Researcher: The surface to be covered is a mostly helical patch on a Fis family transcriptional regulator, and the binder is a nanobody. Numbering is sequential along each chain.

The target is: MARTIPFARTNQAARARRSKTMPLPMPRAEVDRVCLQVHVALDAMRRGMGNVNAAQTLCQVMILTGLLAEAGYGDATFEQMRVAESVVSAAFDRGRDSNLWGLDDDGFRQIAAIVATYDYQMQLAPLAAIAEASDRLERFRAGESFDQLLRKRA

The starting nanobody is: QVQLQESGGGLVQPGGSLRLSCAASGFTLRDYFNYWVRQAPEKGLEWVSTISESEGRTYYKDSVKGRFTVSRDNAKNTLYLQMNSLKPEDAAQYYCAKADFFGGFRGYFGGLFDYRGQGTQVTVSS

Modelled complex:
């Protein structure tokens, strides 16, 4: 079973469509499948029955939502994103420390707002925009900002 | 217990080649992004190369692109860095590292790497 967010699989397809300059949004059936997986992860974390994969899914969604909002698709503020990063980071730290993967009521409300924006973005953003955000996320994970981060912590 | 152990460093002339190895135990390398970083005596840690989980997309710092190749042998649970056309500026202590999904983008929260090994020294002399 794929442990990464399903977006990675559509990322390769979106790249092919982006090279053909296709502005269309993702087909509705595909939107429903991708968003269902995110809501399953959110629900598991709400119930305290999550796992590292659910937390990873929410973190990836959070970053993708921010990148898409920056590109003009959907509403999410920088402050909203900073709060969400704090919530997911704390949930991940608790899960690694205690093997209890969950969100409290306030954390759930903060992340649910992001997921609602993500739902909107997946329905309406062009596949090319989603593919570009996915590429930016992967480059960030690979170390695009590491030199700056390592210098700050030195 | 999670453990990373680098090897394969040594002394090489400019233009030479070395192959670094990183043996992992206590976890499966392909489940994580795996990183090569280096530290020269007068510099902080510098990112060199990354291989992603699963299918293994590779990424390189511009200054090593075309000269270095990162790879992973999943059967041996071992990460490699093939270094060709070595230059004096490549001399450093080389480390492999792993991070869970969050490590590479948790920069605003601290804690870039879960673990790194003790390193292996690469020296390039003229």
């Amino acid at each position: 079973m794929a442990r990464t967010i399903p977006f990675a699989r559509t990322n390769q397809a979106a790249r092919a469509r982006r090279s053909k300059t296709m502005p269309l949004p993702m087909p509705r059936a595909e939107v429903d499948r991708v968003c269902l997986q995110v809501h399953v992860a959110l629900d598991a974390m709400r119930r305290g029955m999550g796992n590292v994969n659910a937390a990873q899914t929410l973190c990836q969604v959070m970053i993708l939502t921010g990148l898409l909002a920056e590109a003009g698709y959907g509403d999410a503020t920088f402050e909203q994103m900073r709060v969400a990063e704090s919530v997911v980071s704390a949930a991940f730290d608790r899960g690694r420390d205690s093997n209890l993967w969950g969100l409290d009521d306030d954390g759930f409300r903060q992340i649910a707002a992001i997921v609602a924006t993500y739902d909107y973005q997946m329905q309406l953003a062009p596949l090319a925009a989603i593919a570009e955000a996915s590429d930016r996320l992967e480059r960030f994970r690979a170390g695009e900002s590491f030199d700056q981060l390592l210098r700050k912590r030195a | 217990q999670v453990q990373l152990q680098e090897s394969g460093g040594g002394l090489v002339q400019p233009g030479g080649s070395l192959r670094l190895s990183c043996a992992a135990s206590g976890f499966t390398l392909r489940d994580y992004f795996n990183y090569w970083v280096r530290q020269a005596p007068e510099k902080g840690l510098e990112w060199v190369s990354t291989i992603s989980e699963s299918e293994g997309r590779t990424y390189y710092k511009d200054s090593v692109k075309g000269r270095f190749t990162v790879s992973r042998d999943n059967a041996k649970n071992t990460l490699y860095l093939q270094m060709n056309s070595l230059k004096p500026e490549d001399a450093a202590q080389y480390y492999c590292a792993k991070a869970d999904f969050f490590g590479g983008f948790r920069g605003y929260f601290g804690g870039l790497f879960d673990y790194r090994g003790q390193g292996t020294q690469v020296t390039v002399s003229s």

What is that surface like?

Modeller: It mixes aromatic and aliphatic side chains with polar and charged ones. The starting nanobody, our initial running best, cannot be placed on it reliably. All structures and binding outcomes here are computed, not measured.

Researcher: The first step pairs S52M in CDR2 with R106T in CDR3. Tell me whether predicted affinity rises or falls.

Modeller: It falls. A small hydroxyl side chain becomes a longer, greasy one and a positive charge goes, but neither design has a trustworthy pose to show which matters.

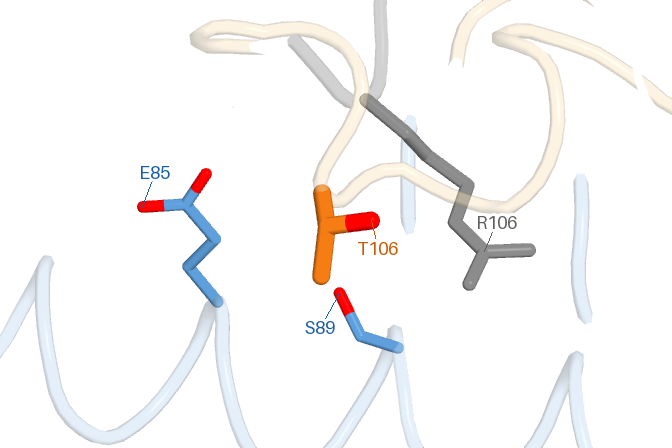
R106T is shown with target Glu85 and Ser89, the old binder overlaid on the new pose, with the old side chain gray, the new one orange and target residues blue. Only one of the repeated predictions is pictured each time, with dashes for its possible hydrogen bonds; the text follows the consensus of the predictions, so the two can differ.

Researcher: Is T50S, in CDR2, predicted to strengthen or weaken binding?

Modeller: Neither; predicted binding stays about the same. Serine keeps the hydroxyl and sheds a methyl group. The pose remains uncertain, and threonine stays.

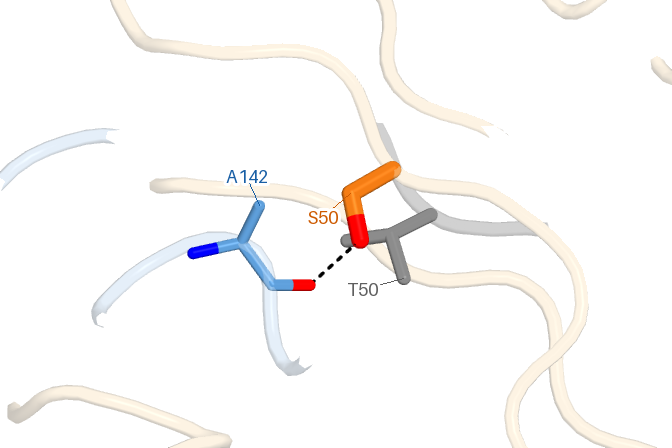
T50S is shown with target Ala142.

Researcher: Does Y35R, in CDR1, make the modelled association less stable?

Modeller: Yes, it is predicted to be less stable. An aromatic ring gives way to a flexible cation, with no dependable contacts to explain the loss.

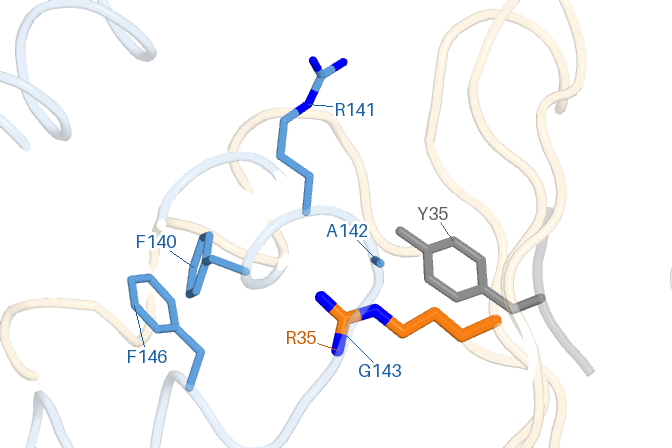
Y35R appears with target Phe140, Arg141 and Phe146.

Researcher: Does G111N, in CDR3, gain or lose predicted affinity?

Modeller: Neither; computed affinity is essentially unchanged. Adding a polar amide to the loop leaves the placement unresolved, and the mutation is not kept.

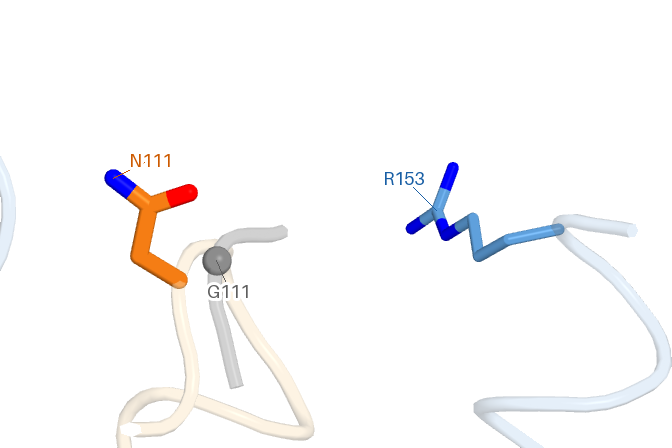
G111N is drawn with target Arg153.

Researcher: Are R106F and G107M, together in CDR3, expected to strengthen or weaken binding?

Modeller: Expected binding is about the same. The loop becomes more hydrophobic without finding a definite position on the target, so neither is carried forward.

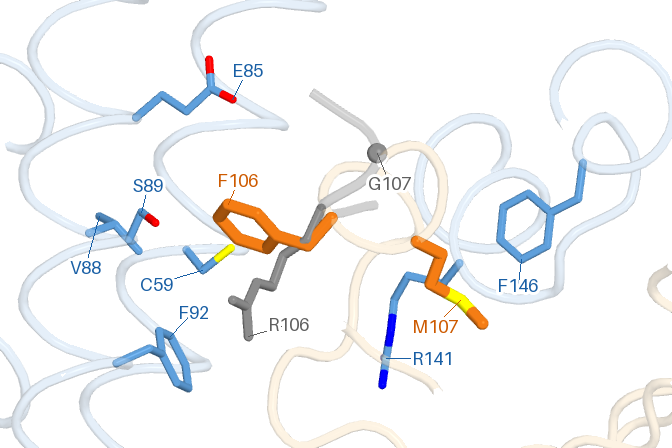
R106F and G107M appear with target residues including Glu85, Phe92 and Phe146.

Researcher: Does F33R, in CDR1, destabilize the predicted complex?

Modeller: Yes, the predicted complex is less stable. Charge replaces a hydrophobic ring, but both poses are too uncertain to identify a lost contact.

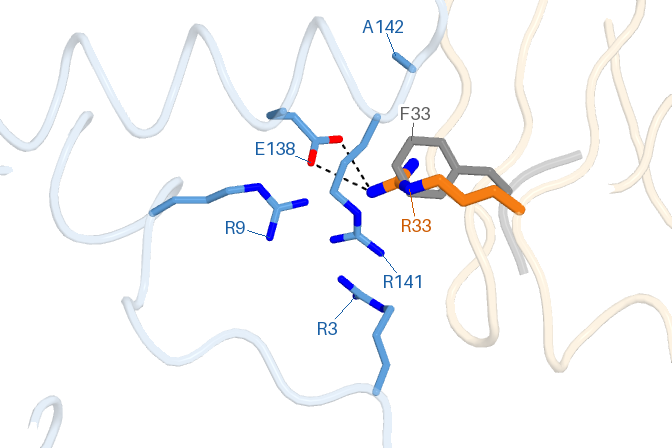
F33R is shown with target Glu138, Arg141 and Ala142.

Researcher: Tell me whether Y59N in CDR2 with G111Y in CDR3 gains or loses modelled affinity.

Modeller: It loses modelled affinity. One loop gives up a ring and the other acquires one. Without a reliable structure, I cannot blame either.

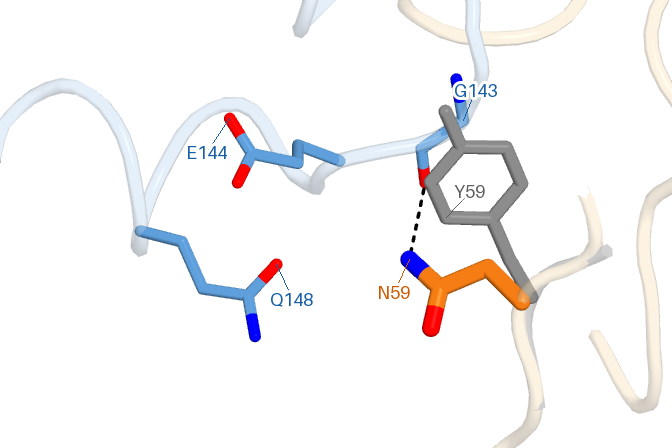
Y59N appears with target Gly143, Glu144 and Gln148, the old binder overlaid on the new pose.

Researcher: Is E53Y in CDR2 with F102V in CDR3 predicted to strengthen or weaken binding?

Modeller: Predicted to weaken it. An acid becomes aromatic and a phenyl side chain shrinks to a branched one, again with no interpretable contacts. The start remains the running best.

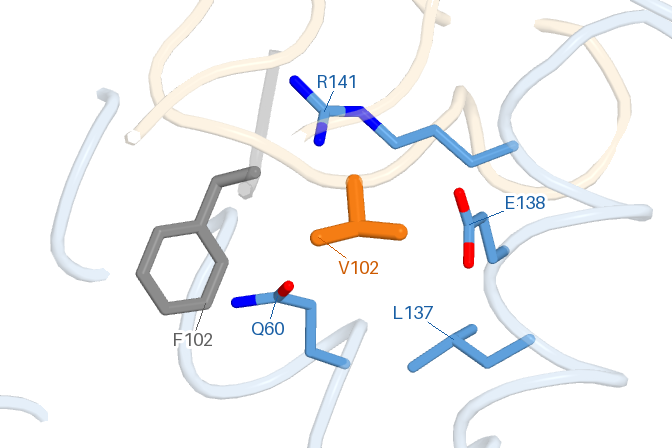
F102V appears with target Gln60, Leu137 and Arg141, the old binder overlaid on the new pose.

Researcher: Does G104L, in CDR3, make the computed association less stable?

Modeller: No, the computed association becomes far more stable. Where the glycine design has no settled placement, this one docks with Leu104 against target Phe140 and Arg141. Leucine plausibly supplies a nonpolar anchor, suited to the phenyl ring and the hydrocarbon stem of the arginine. It may also restrain the loop. This becomes the running best.

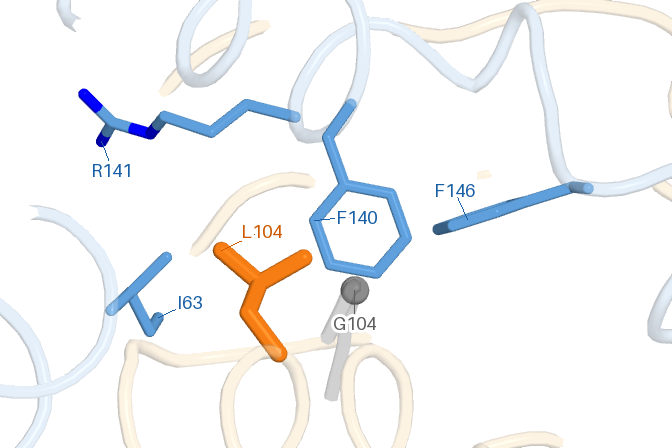
G104L is shown with target Ile63, Phe140, Arg141 and Phe146.

Researcher: With Leu104 in place, does F101E in CDR3 gain or lose predicted affinity?

Modeller: It loses predicted affinity. Binder Phe101 lies against target Cys59, Gln60 and Arg141, and its backbone hydrogen-bonds to Gln56. Glutamate touches Gln56, hydrogen-bonds to Gln60 and forms a salt bridge with Arg141, but gives up Cys59 and the backbone bond.

Elsewhere, binder Phe33 reaches target Ala142 and binder Arg106 pairs with target Asp93, while binder Trp47 and Asp100 lose target Phe146 and Gln56, respectively. The new contacts apparently do not repay the lost packing and hydrogen bonds.

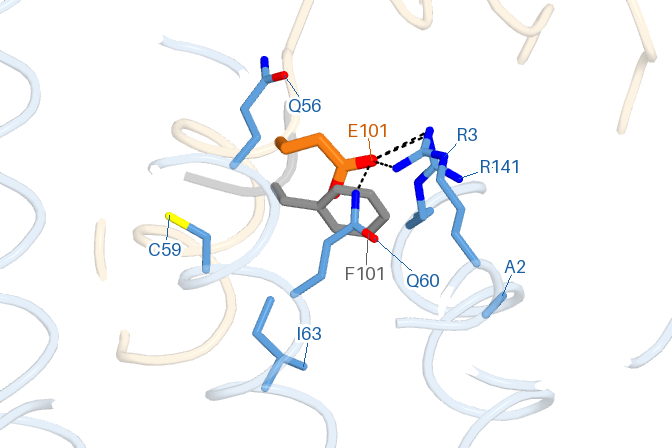
F101E is drawn with target Gln56, Cys59, Gln60 and Arg141.

Researcher: Is L104R predicted to strengthen or weaken binding?

Modeller: Predicted to weaken it greatly. The leucine's fit against target Phe140 and Arg141 gives way to an uncertain pose. Arginine would bring positive charge beside Arg141. Taken with the glycine result, this suggests the site needs nonpolar bulk.

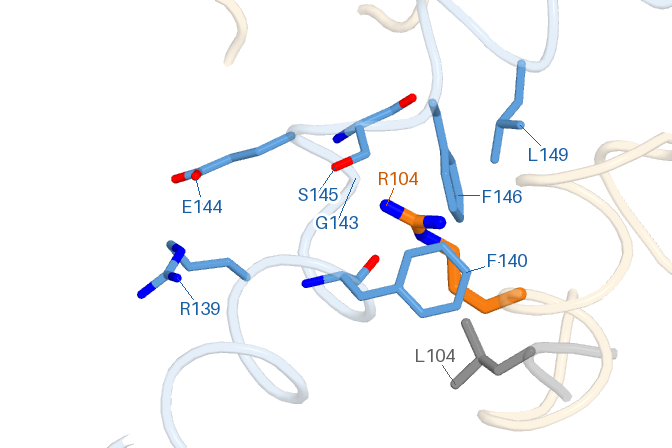
L104R appears with target Phe140, Phe146 and Leu149, the variant overlaid on the earlier pose.

Researcher: Do F101Y and R106Y, both in CDR3, make the modelled association less stable?

Modeller: Yes, far less stable in the prediction, with no reliable docking. Position 101 adds a hydroxyl where the ring meets target Cys59, Gln60 and Arg141, and position 106 can no longer form its salt bridge with target Glu85. Either could be responsible.

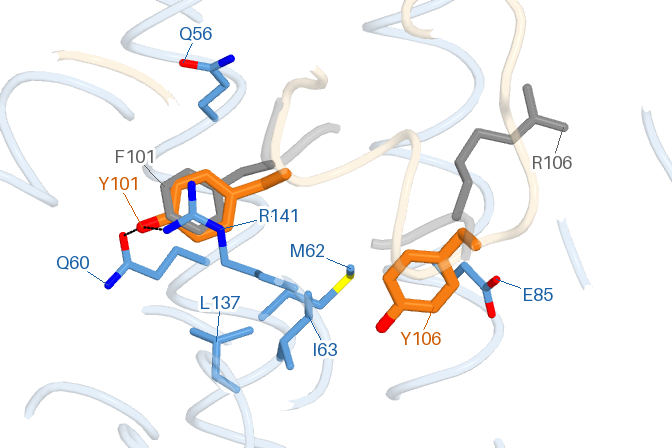
F101Y and R106Y are shown with target residues including Gln60, Glu85 and Arg141.

Researcher: Tell me whether G110E, in CDR3, gains or loses computed affinity.

Modeller: Computed affinity drops sharply. The backbone of binder Gly110 hydrogen-bonds to target Arg153, whereas the variant cannot be placed with confidence. An acid near arginine sounds attractive, but the loop may depend on glycine's small size or backbone freedom.

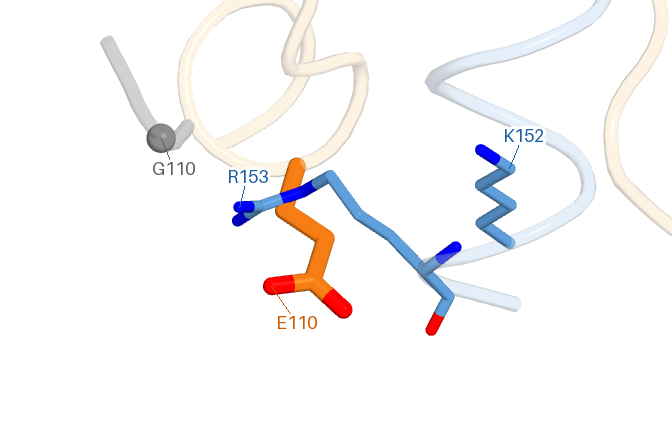
G110E appears with target Lys152 and Arg153, the variant overlaid on the earlier pose.

Researcher: Is T50Y, in CDR2, expected to strengthen or weaken binding?

Modeller: Expected to weaken it severely. Binder Thr50 rests on target Ala142 and hydrogen-bonds to its backbone; with tyrosine, the pose becomes indefinite. The ring is probably too large for so close an approach. That fits the neutral result for serine, although that comes from a design with no settled pose.

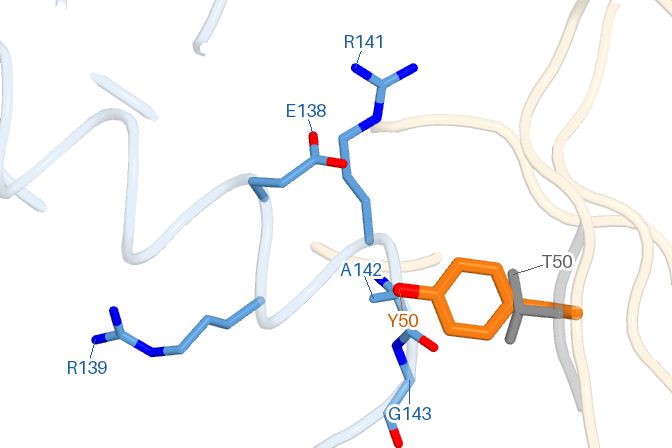
T50Y appears with target Arg141, Ala142 and Gly143, the variant overlaid on the earlier pose.

Researcher: Does F101D make the predicted association less stable?

Modeller: Yes, predicted stability falls steeply, and no dependable pose remains. Like glutamate, aspartate removes the ring that meets target Cys59, Gln60 and Arg141. Being shorter, it may also miss the polar contacts that partly compensate in F101E. The running best still carries only G104L.

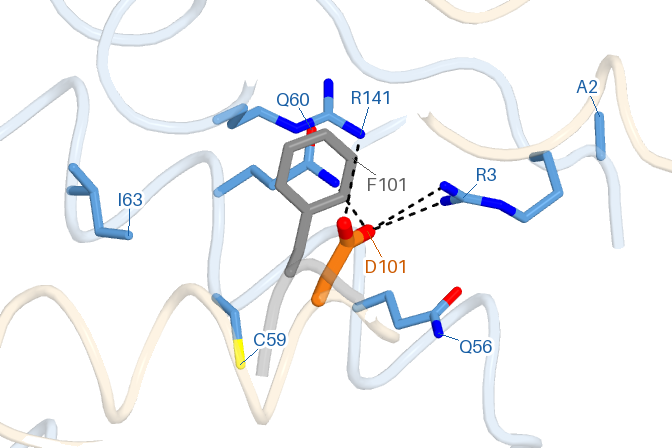
F101D is drawn with target Gln56, Cys59, Gln60 and Arg141.

Researcher: This step combines Y35W in CDR1 with G107M in CDR3. Does it gain or lose predicted affinity?

Modeller: It gains a great deal of predicted affinity. Binder Tyr35 hydrogen-bonds to the backbone of target Arg141 and touches Phe146. Tryptophan keeps both interactions and spreads onto Arg141 and Gly143. Binder Gly107 only grazes target Phe140 and Leu149, whereas methionine lies against Phe146.

Binder Phe33 also gains target Ala142, binder Arg106 hydrogen-bonds to target Ser89, and framework Val37 meets target Phe146 as binder Leu112 leaves it. Better enclosure of that ring is a likely explanation, but neither mutation is tested alone. Both join G104L in the running best.

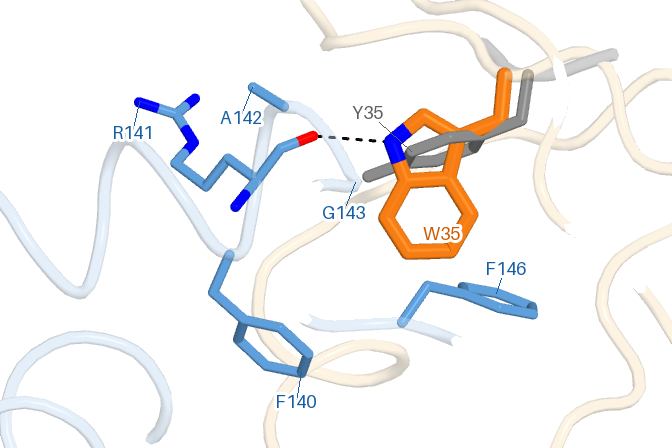
Y35W is shown with target Arg141, Gly143 and Phe146.

Researcher: Is Y108E, in CDR3, predicted to strengthen or weaken binding?

Modeller: Predicted to weaken it drastically. Binder Tyr108 nestles against target Leu67, Phe140 and Leu149, hydrogen-bonds to Glu70, and bonds through its backbone to Arg153. The variant has no clear placement. Glutamate probably both forfeits the ring's packing and repels Glu70.

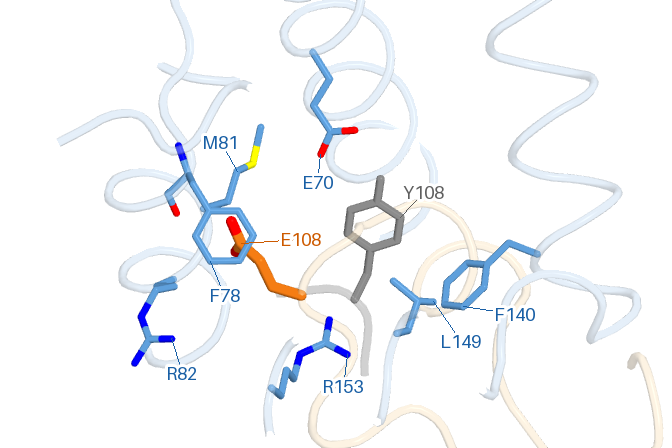
Y108E appears with target Glu70, Phe140, Leu149 and Arg153, the variant overlaid on the earlier pose.

Researcher: Does G110I make the modelled association less stable?

Modeller: Probably, though this prediction is less certain. In the running best, Gly110 only brushes target Glu85 and Arg153. Isoleucine contacts target Arg82 and Glu85, and binder Phe109 gains target Gly66. However, binder Trp35 and Trp47 lose target Gly143 and Ala142, respectively, and binder Glu46 approaches the like charge of target Asp147. As with glutamate, a side chain here may disturb the wider fit, so glycine stays.

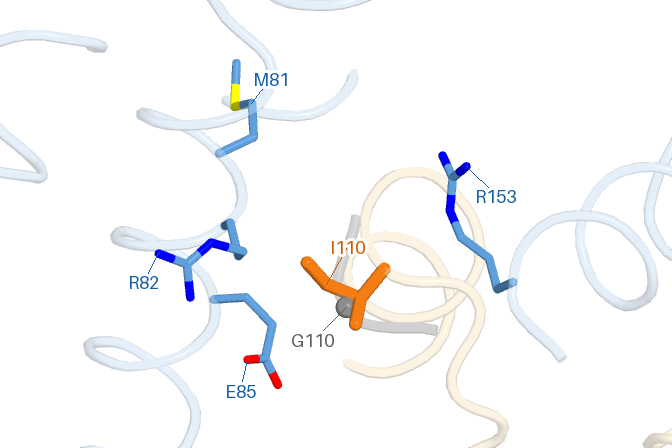
G110I is drawn with target Met81, Arg82, Glu85 and Arg153.

Researcher: Which design is best overall?

Modeller: The one carrying Y35W, G104L and G107M. It has a confidently modelled interface and is predicted to bind far better than the start.

Its sequence is: QVQLQESGGGLVQPGGSLRLSCAASGFTLRDYFNWWVRQAPEKGLEWVSTISESEGRTYYKDSVKGRFTVSRDNAKNTLYLQMNSLKPEDAAQYYCAKADFFGLFRMYFGGLFDYRGQGTQVTVSS

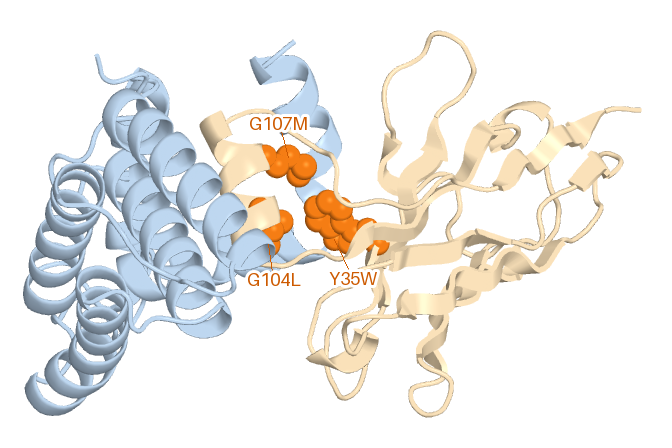
The whole final complex shows the target in pale blue and the binder in pale orange, with Y35W, G104L and G107M as orange spheres.

Researcher: What does this target want from a binder?

Modeller: The predictions favor nonpolar cover around target Phe140, Arg141 and Phe146. Binder Leu104 has the clearest support. Trp35 and Met107 are favored as a pair, surrounding target Phe146 along with binder Val37, Leu45, Trp47 and Phe113.

They also favor keeping the CDR3 aromatics Phe101 and Tyr108, the latter able to hydrogen-bond to target Glu70. Binder Phe102, Phe105 and Phe109 cover the helical surface between target Cys59 and Phe92, though none is tested alone. Binder Glu53, Arg57 and Arg106 add salt bridges to target Arg141, Glu138 and Glu85, respectively.

Small residues are favored at binder Thr50, which bonds to the target backbone, and at Gly110. The predictions argue against adding bulk at either, and against putting charge in place of the packing side chains at 101, 104 and 108, even where an opposite charge lies close by.